Reading a nanobody interface on acyl-protein thioesterase 1

How does a binder hold on to a surface where greasy side chains, charged groups and exposed backbone lie side by side? Burying the greasy parts is favorable, but each polar group taken away from water needs a new partner. That is the problem posed by a patch of strand, helices and loops on acyl-protein thioesterase 1 from Racocetra fulgida. Every structure and outcome here comes from computation, not from laboratory measurement.

The target sequence is: MNGSTLQNILSPISLEEIDRIVKINQEDLLKSYQTIHQIIQEEIEIGISPWNIFLVGYSQGGSIALAAELTFPHALCGVICLSGILPLYQSACQLAENKKHKTSVLICHGEKDKLVPLWVSQASVEILMNNDYLVEFKIYPRTGHWLGKQRIHDLRKYLREKLYQSDSIKNEVALQDKFKS

The starting binder, a nanobody of 125 residues, is: DVQLVESGGGSVQAGGSLRLSCAASGKTLSRLFMGWFRQAPGKEREGVAAGSSRSGIAYYADSVKGRFTVSLDNAENTVYLQMNSLKPEDTALYYCAASRVVLIGGGFSFFKGYWGQGTQVTVSS

Structure prediction before any mutation:
């Protein structure tokens, strides 16, 4: 079986099969990511750089975080999806194509997840990859849908390291731009 | 697509240092994870060090933490591996690699990555 082209991977039958396995209320999804957009805009208006904002979500919250990233015009520091899926899969390519700056994504998923099978999470990763996202995909071989202490520990470490590295990168780029010309 | 060319391999005594370089062409480093993998005779290829200038996070094999440092130079489109305190166990063919996806679990690997031809590092006692 060959899935070498994006169109073959995203066939209408395959996308409908994902919908049947993972049910997401589209109206609630829209309201949720619009609310997240408003919260982000309020933070920006009081002076918080988008590069210092993370979206973190678990299960449906992870799916909402990914939807918010696809639909928000600015890149953030990171988007973390824990035990969730990429929603808006039918329009994800179009949304991503129109988005100039994309946020780095962390996807964490348990191999034993019976609510969201691992292959659905893998499909989310491939769609993001094929649309120029950088993705870190962490698979937990002995865990299911629930967050455990190990996942929370790994998340805290990731956030700490990413904020430190992001600040260093921003400072270096700003200095280089100022002196280069 | 991306083409990767490694350099800097060679022979060194235990305790010595080497610096590997990998020049990339075709795409900018800021849109990819870049890193180093190695394969010793009779062993499977393993991730050594990787990172991305956009995410700022570096991954290291436990066996090289504190001794090896990966760095990226976007202006030169080059990734480096500084290898200090080398041990005979570090002897391997070292590959430069790039990908949009890092798989993490018991180590790390690249999904659907681009790969260089490899450069040999030999550490003698």
């Amino acid at each position: 079986m060959n899935g070498s082209t994006l169109q073959n991977i995203l066939s209408p039958i395959s996308l409908e099969e994902i919908d049947r396995i993972v049910k997401i209320n589209q109206e609630d999804l829209l309201k949720s990511y619009q609310t997240i957009h408003q919260i982000i805009q309020e933070e920006i208006e009081i002076g918080i750089s988008p590069w210092n904002i993370f979206l973190v979500g678990y299960s449906q919250g992870g799916s909402i975080a990914l939807a918010a990233e696809l639909t928000f015009p600015h890149a953030l520091c990171g988007v973390i999806c824990l035990s969730g899926i990429l929603p808006l899969y039918q329009s994800a390519c179009q949304l991503a194509e129109n988005k100039k700056h994309k946020t780095s994504v962390l996807i964490c998923h348990g191999e034993k997840d019976k609510l969201v099978p691992l292959w659905v999470s893998q499909a989310s990763v491939e769609i993001l990859m094929n649309n120029d996202y950088l993705v870190e995909f962490k698979i937990y071989p002995r865990t299911g849908h629930w967050l455990g202490k190990q996942r929370i520990h790994d998340l805290r470490k990731y956030l700490r390291e990413k904020l430190y590295q992001s600040d260093s990168i921003k400072n270096e780029v700003a200095l280089q731009d100022k002196f280069k010309s | 697509d991306v083409q990767l060319v490694e350099s800097g391999g060679g022979s060194v005594q235990a305790g010595g240092s080497l610096r590997l370089s990998c020049a990339a062409s075709g795409k900018t480093l800021s849109r990819l994870f870049m890193g180093w993998f190695r394969q010793a005779p009779g062993k499977e290829r393993e991730g050594v060090a990787a990172g991305s200038s956009r995410s700022g996070i570096a991954y290291y094999a436990d066996s090289v933490k504190g001794r090896f440092t990966v760095s990226l130079d976007n202006a030169e489109n080059t990734v480096y591996l500084q290898m200090n305190s080398l041990k005979p166990e570090d002897t391997a063919l070292y590959y430069c690699a790039a990908s949009r996806v890092v798989l993490i679990g018991g180590g790390f690997s690249f999904f659907k990555g681009y790969w260089g031809q490899g450069t040999q590092v030999t550490v003698s006692s």

Residues are numbered sequentially along each chain, not by an antibody scheme. The nanobody meets the target through its three binding loops, CDR1, CDR2 and CDR3. Each trial makes one edit to the binder and is compared with the current lead, which at first is the starting design.

What happens with L103G, which removes the CDR3 side chain resting on the target's Phe137? It is predicted to diminish binding greatly, and the variant has no reliable placement on the target. Glycine gives up a hydrophobic contact and makes the backbone more flexible, and either could be responsible.

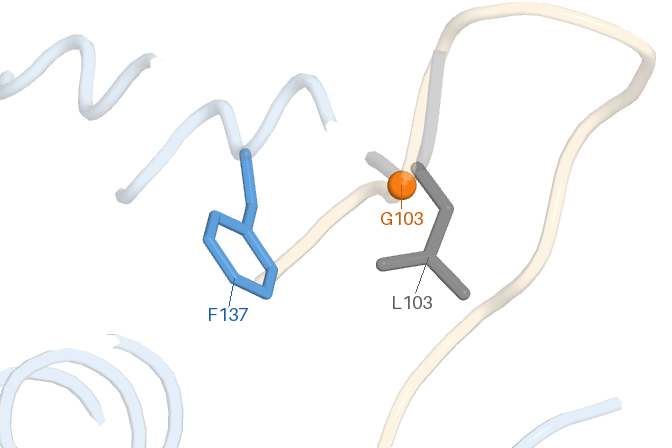
The L103G edit is shown beside target Phe137, with the old side chain gray, the new residue orange and the target's residues blue. In every panel, a dashed line is a polar contact in that particular model; some don't hold up in repeat predictions, and the text doesn't count them.

Next door, the binder's Val102 forms backbone hydrogen bonds with the backbone of target Val135 and Phe137, so how does V102P fare? Predicted binding falls sharply, and no dependable pose emerges. Proline has no amide hydrogen to donate and restricts the backbone's shape, so it probably disrupts this strand-like pairing.

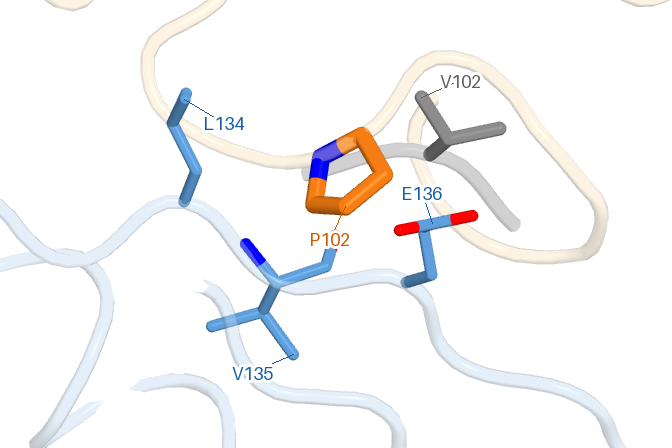
The V102P variant is laid onto the earlier design's pose, near target Leu134, Val135 and Glu136.

Lys112 in CDR3 lies against the target's Met129, so what does the hydrophobic edit K112L do? This trial is predicted to diminish binding severely, leaving the binder's position uncertain. Leucine might seem a natural partner for methionine, but lysine's reach or charge apparently matters, perhaps because the target's Glu126 is nearby.

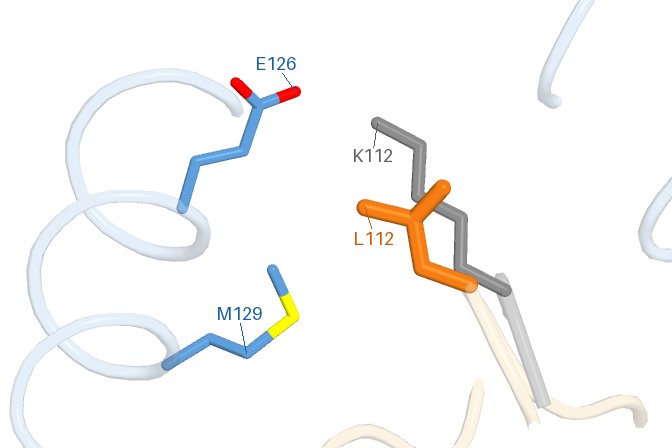
The K112L edit appears with target Glu126 and Met129.

What follows from V101Y, which enlarges a CDR3 residue touching Val125 and Met129 on a target helix? A large loss of binding is predicted, with no trustworthy arrangement of the two proteins. Valine probably fits a space too tight for a tyrosine ring.

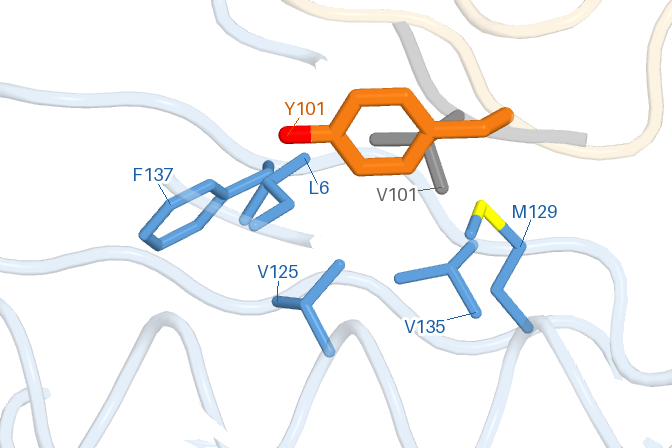
The V101Y edit is shown among target Leu6, Val125, Met129, Val135 and Phe137.

Arg100 in CDR3 contacts target Met129, forms a salt bridge with Asp132 and pairs with the backbone of Val135. What does R100W make of that? Predicted binding is about the same, so the starting design remains the current lead. Tryptophan loses the salt bridge but keeps the backbone bond and spreads over target Met129, Asp132, Tyr133 and Leu134, while binder Arg54 leaves target Trp51. Either the new packing compensates or the salt bridge contributes little.

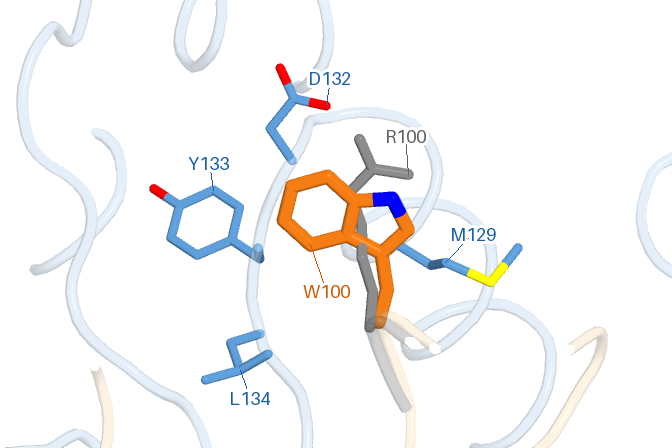
The R100W edit is drawn with target Met129, Asp132, Tyr133 and Leu134.

In CDR2, Ile57 leans on the target's helical residues Tyr158 and Lys162, so what comes of I57S? The edit is predicted to boost binding greatly, and this variant becomes the current lead. Ser57 hydrogen bonds to target Glu136, and the backbone of binder Ser55 gains a hydrogen bond to Lys162. Meanwhile binder Arg54 loses its contact with target Trp51, and binder Gly56 its backbone bond to target Gln165. A small hydroxyl probably suits the nearby carboxylate better than a bulky hydrocarbon does, and it may also let the loop resettle.

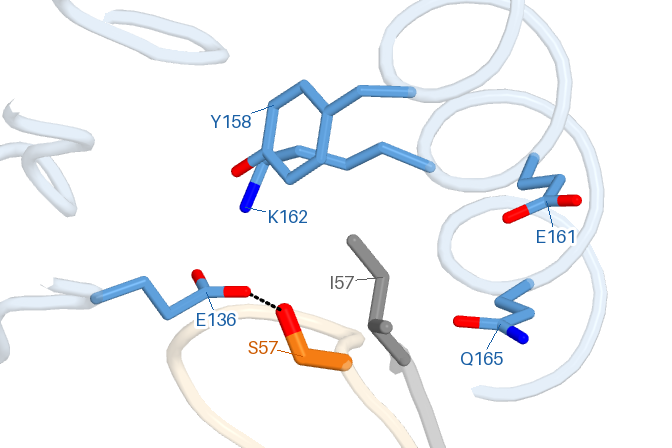
The I57S edit is shown with target Glu136, Tyr158, Glu161, Lys162 and Gln165.

With Ser57 carried forward, what is the effect of F110Y, at a CDR3 residue whose backbone hydrogen bonds to target Gln7? It is predicted to diminish binding substantially. The pose shifts, and Tyr110 makes no consistent contact with the target. The added hydroxyl may disturb how the loop packs, though the contacts do not explain so large a loss.

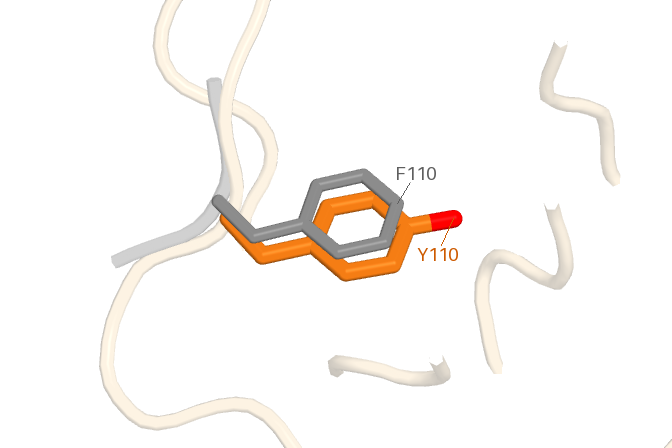
The F110Y edit is shown with no target residue close enough to be drawn.

How does V102P behave in the Ser57 background, where binder Val102 still pairs with the backbone of target Val135 and Phe137? Once again predicted binding drops steeply, and the variant cannot be placed with confidence. The same result in two backgrounds supports the inference that this backbone pairing is central.

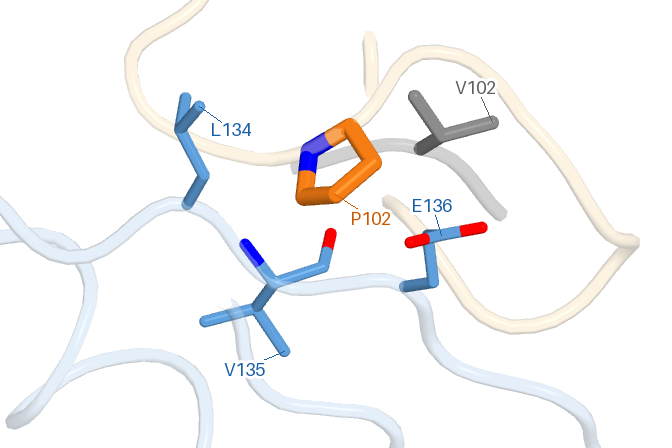
The V102P variant is overlaid on the earlier design's pose beside target Leu134, Val135 and Glu136.

Arg54 in CDR2 now rests on the target's Leu134, so what does R54I bring? The edit is predicted to diminish binding heavily, and no convincing complex results. A hydrophobic neighbor does not guarantee that a hydrophobic replacement fits. Short, branched isoleucine may lack the reach or the polar tip that this position needs.

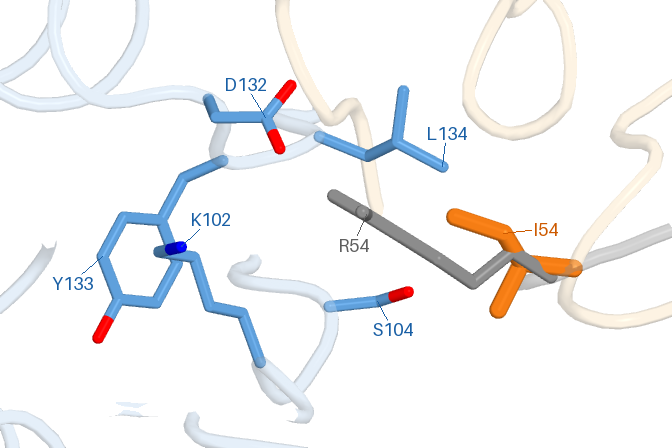
The R54I variant is laid onto the earlier design's pose, with target Lys102, Ser104, Asp132, Tyr133 and Leu134.

What about R100P, which puts proline where the binder's arginine touches target Met129, bridges to Asp132 and bonds to the backbone of Val135? Predicted binding is essentially unchanged, and the current lead keeps its arginine. Pro100 retains the Met129 contact and the backbone bond, presumably through its carbonyl oxygen, which proline can still offer. Since both tryptophan and proline are tolerated, the backbone bond and the Met129 contact seem to count for more than the salt bridge.

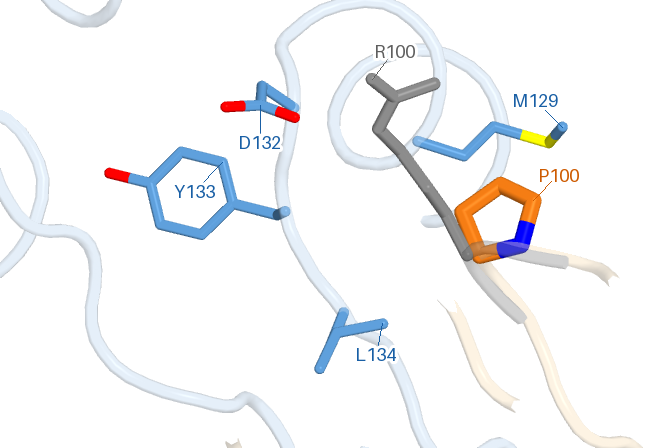
The R100P edit appears with target Met129, Asp132, Tyr133 and Leu134.

In the current lead, Lys112 forms a salt bridge with target Glu126 as well as touching Met129, so how does K112Y compare? It is predicted to diminish binding by a wide margin, with no reliable pose to inspect. Leucine and tyrosine differ in shape but both lack a positive charge, which suggests that the charge matters here.

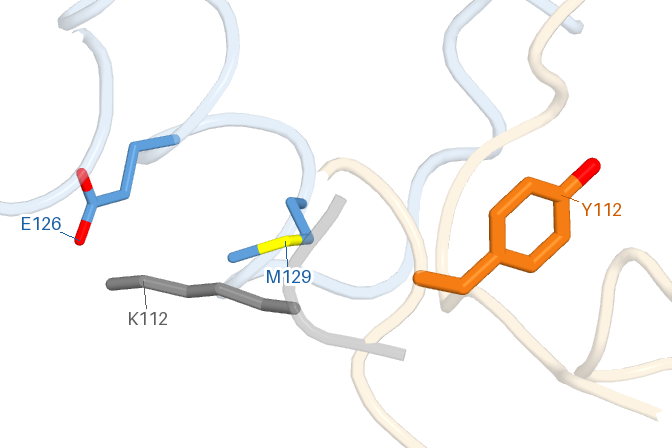
The K112Y variant is superimposed on the earlier design's pose near target Glu126 and Met129.

Ile104 in CDR3 lies across target Glu136 and Lys138 and pairs with the backbone of Phe137. What does the polar edit I104Q do? Binding is predicted to be far weaker, and the variant's placement is doubtful. Glutamate and lysine have hydrocarbon stems beneath their charged tips, and isoleucine may cover these better than glutamine can.

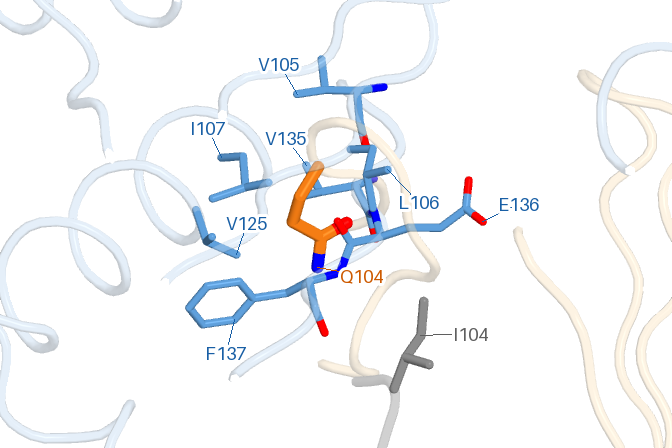
The I104Q variant is laid onto the earlier design's pose, with target residues including Val135, Glu136 and Phe137.

And what if I104Y replaces that same isoleucine, over target Glu136 and Lys138, with an aromatic ring? This too is predicted to diminish binding greatly, again without a dependable pose. Both replacements lose isoleucine's compact shape and its branching next to the backbone, which favors an extended strand and may help hold the pairing in place.

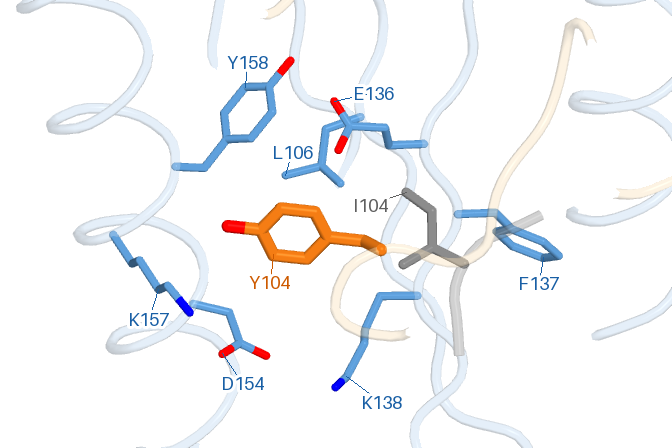
The I104Y edit is shown with target residues including Glu136, Phe137, Lys138 and Tyr158.

Leu32 in CDR1 only grazes the target's Leu134, so what comes of L32Y? It is predicted to boost binding, and Tyr32 joins Ser57 in the current lead. The tyrosine also just brushes Leu134, while binder Phe111 gains a contact with target Leu6. The edited residue's own contacts do not explain the gain, which may come indirectly from how the loops settle.

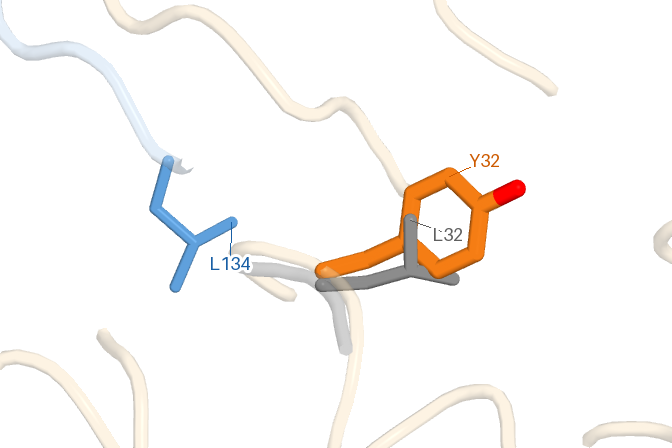
The L32Y edit is drawn beside target Leu134.

The neighboring binder residue, Phe33, covers target Leu134, Val135 and Glu136, so what does F33P do? Predicted binding falls far below that of the current lead. The binder takes a different pose, with Pro33 against target Ile39, Ile40 and Ile53. Losing the broad ring, constraining the backbone, or both probably undoes the original fit, and new contacts elsewhere do not make up for it.

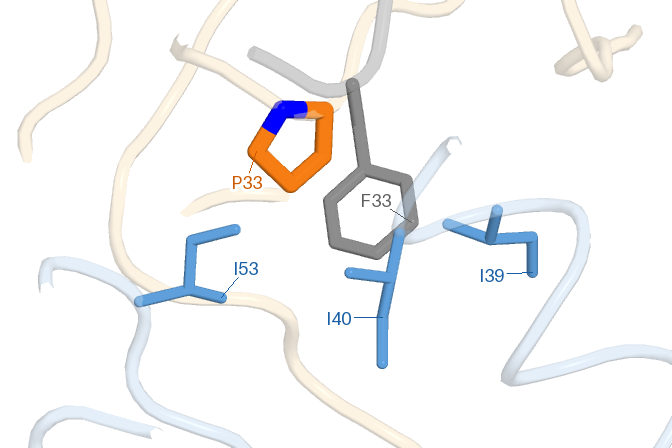
The F33P edit is shown with the earlier binder laid onto the variant's pose, near target Ile39, Ile40 and Ile53.

What is the result of R31L, at a CDR1 arginine that forms a salt bridge with target Asp132? Predicted binding holds about level, and the edit is not carried forward. Leu31 makes only a glancing contact with target Leu134. As at position 100, a bridge to Asp132 seems dispensable, perhaps because water serves this loop residue nearly as well, or because binder Arg100 is still available to it.

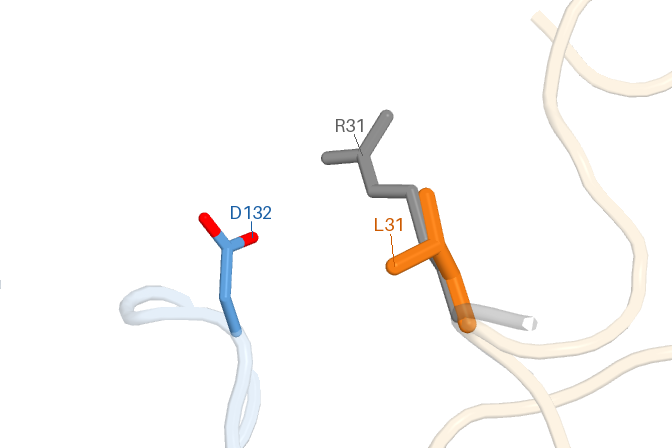
The R31L edit appears with target Asp132.

Gly106 in CDR3 has no persistent contact with the target, so what happens when G106T gives it a side chain? There is no appreciable change in predicted binding, and the current lead stays as it is. Thr106 finds no lasting partner either, which suggests that the loop has room here but gains nothing from threonine.

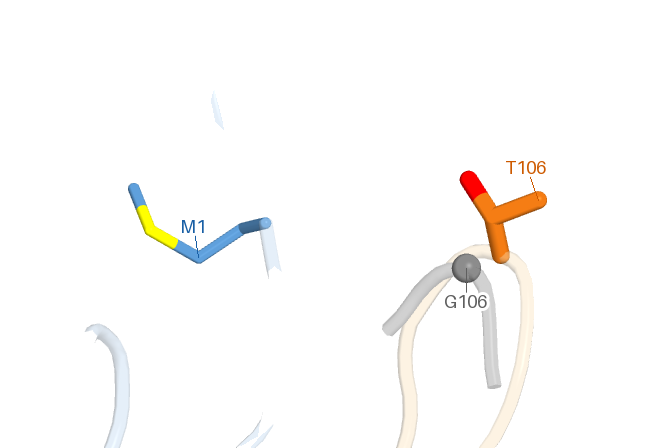
The G106T edit is shown with target Met1.

The best design of the series carries I57S and L32Y. It is predicted to bind far better than the start, and its interface is modelled with confidence.

Its sequence is: DVQLVESGGGSVQAGGSLRLSCAASGKTLSRYFMGWFRQAPGKEREGVAAGSSRSGSAYYADSVKGRFTVSLDNAENTVYLQMNSLKPEDTALYYCAASRVVLIGGGFSFFKGYWGQGTQVTVSS

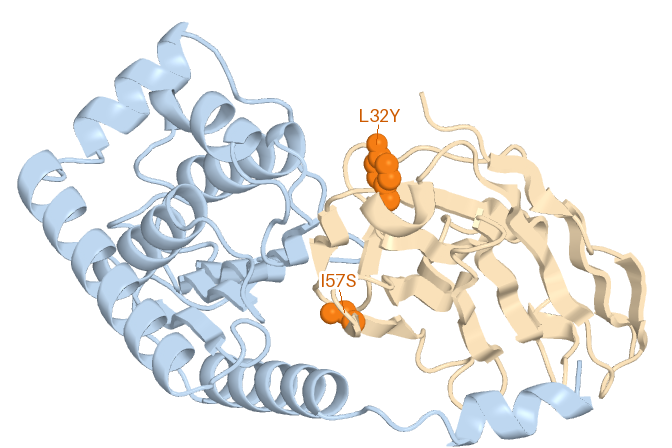
The whole final complex is shown with the target pale blue, the binder pale orange and the side chains that differ from the start as orange spheres.

For this target, the predictions favor a binder whose CDR3 runs alongside the exposed strand, with positions 100, 102 and 104 hydrogen bonding to the backbone of target Val135 and Phe137. They favor aliphatic side chains along that stretch: a small Val101 against target Val125 and Met129, Val102 within the pairing, Leu103 on target Phe137, and a branched Ile104 over target Glu136 and Lys138.

Around this core, they favor the binder's aromatic Phe33 over the strand, a positive Lys112 beside target Glu126, and a small polar Ser57, which joins binder Tyr59 in hydrogen bonding to target Glu136. Tyr32, Arg54 and Phe110 are also preferred in the binder over the alternatives tried, for less clear reasons. Binder positions 31, 100 and 106 tolerate the edits tested, and either salt bridge to target Asp132 can be given up on its own. The binder changes to avoid are proline at 33 or 102, glycine at 103, tyrosine at 101 or 110, glutamine or tyrosine at 104, isoleucine at 54, and uncharged leucine or tyrosine at 112.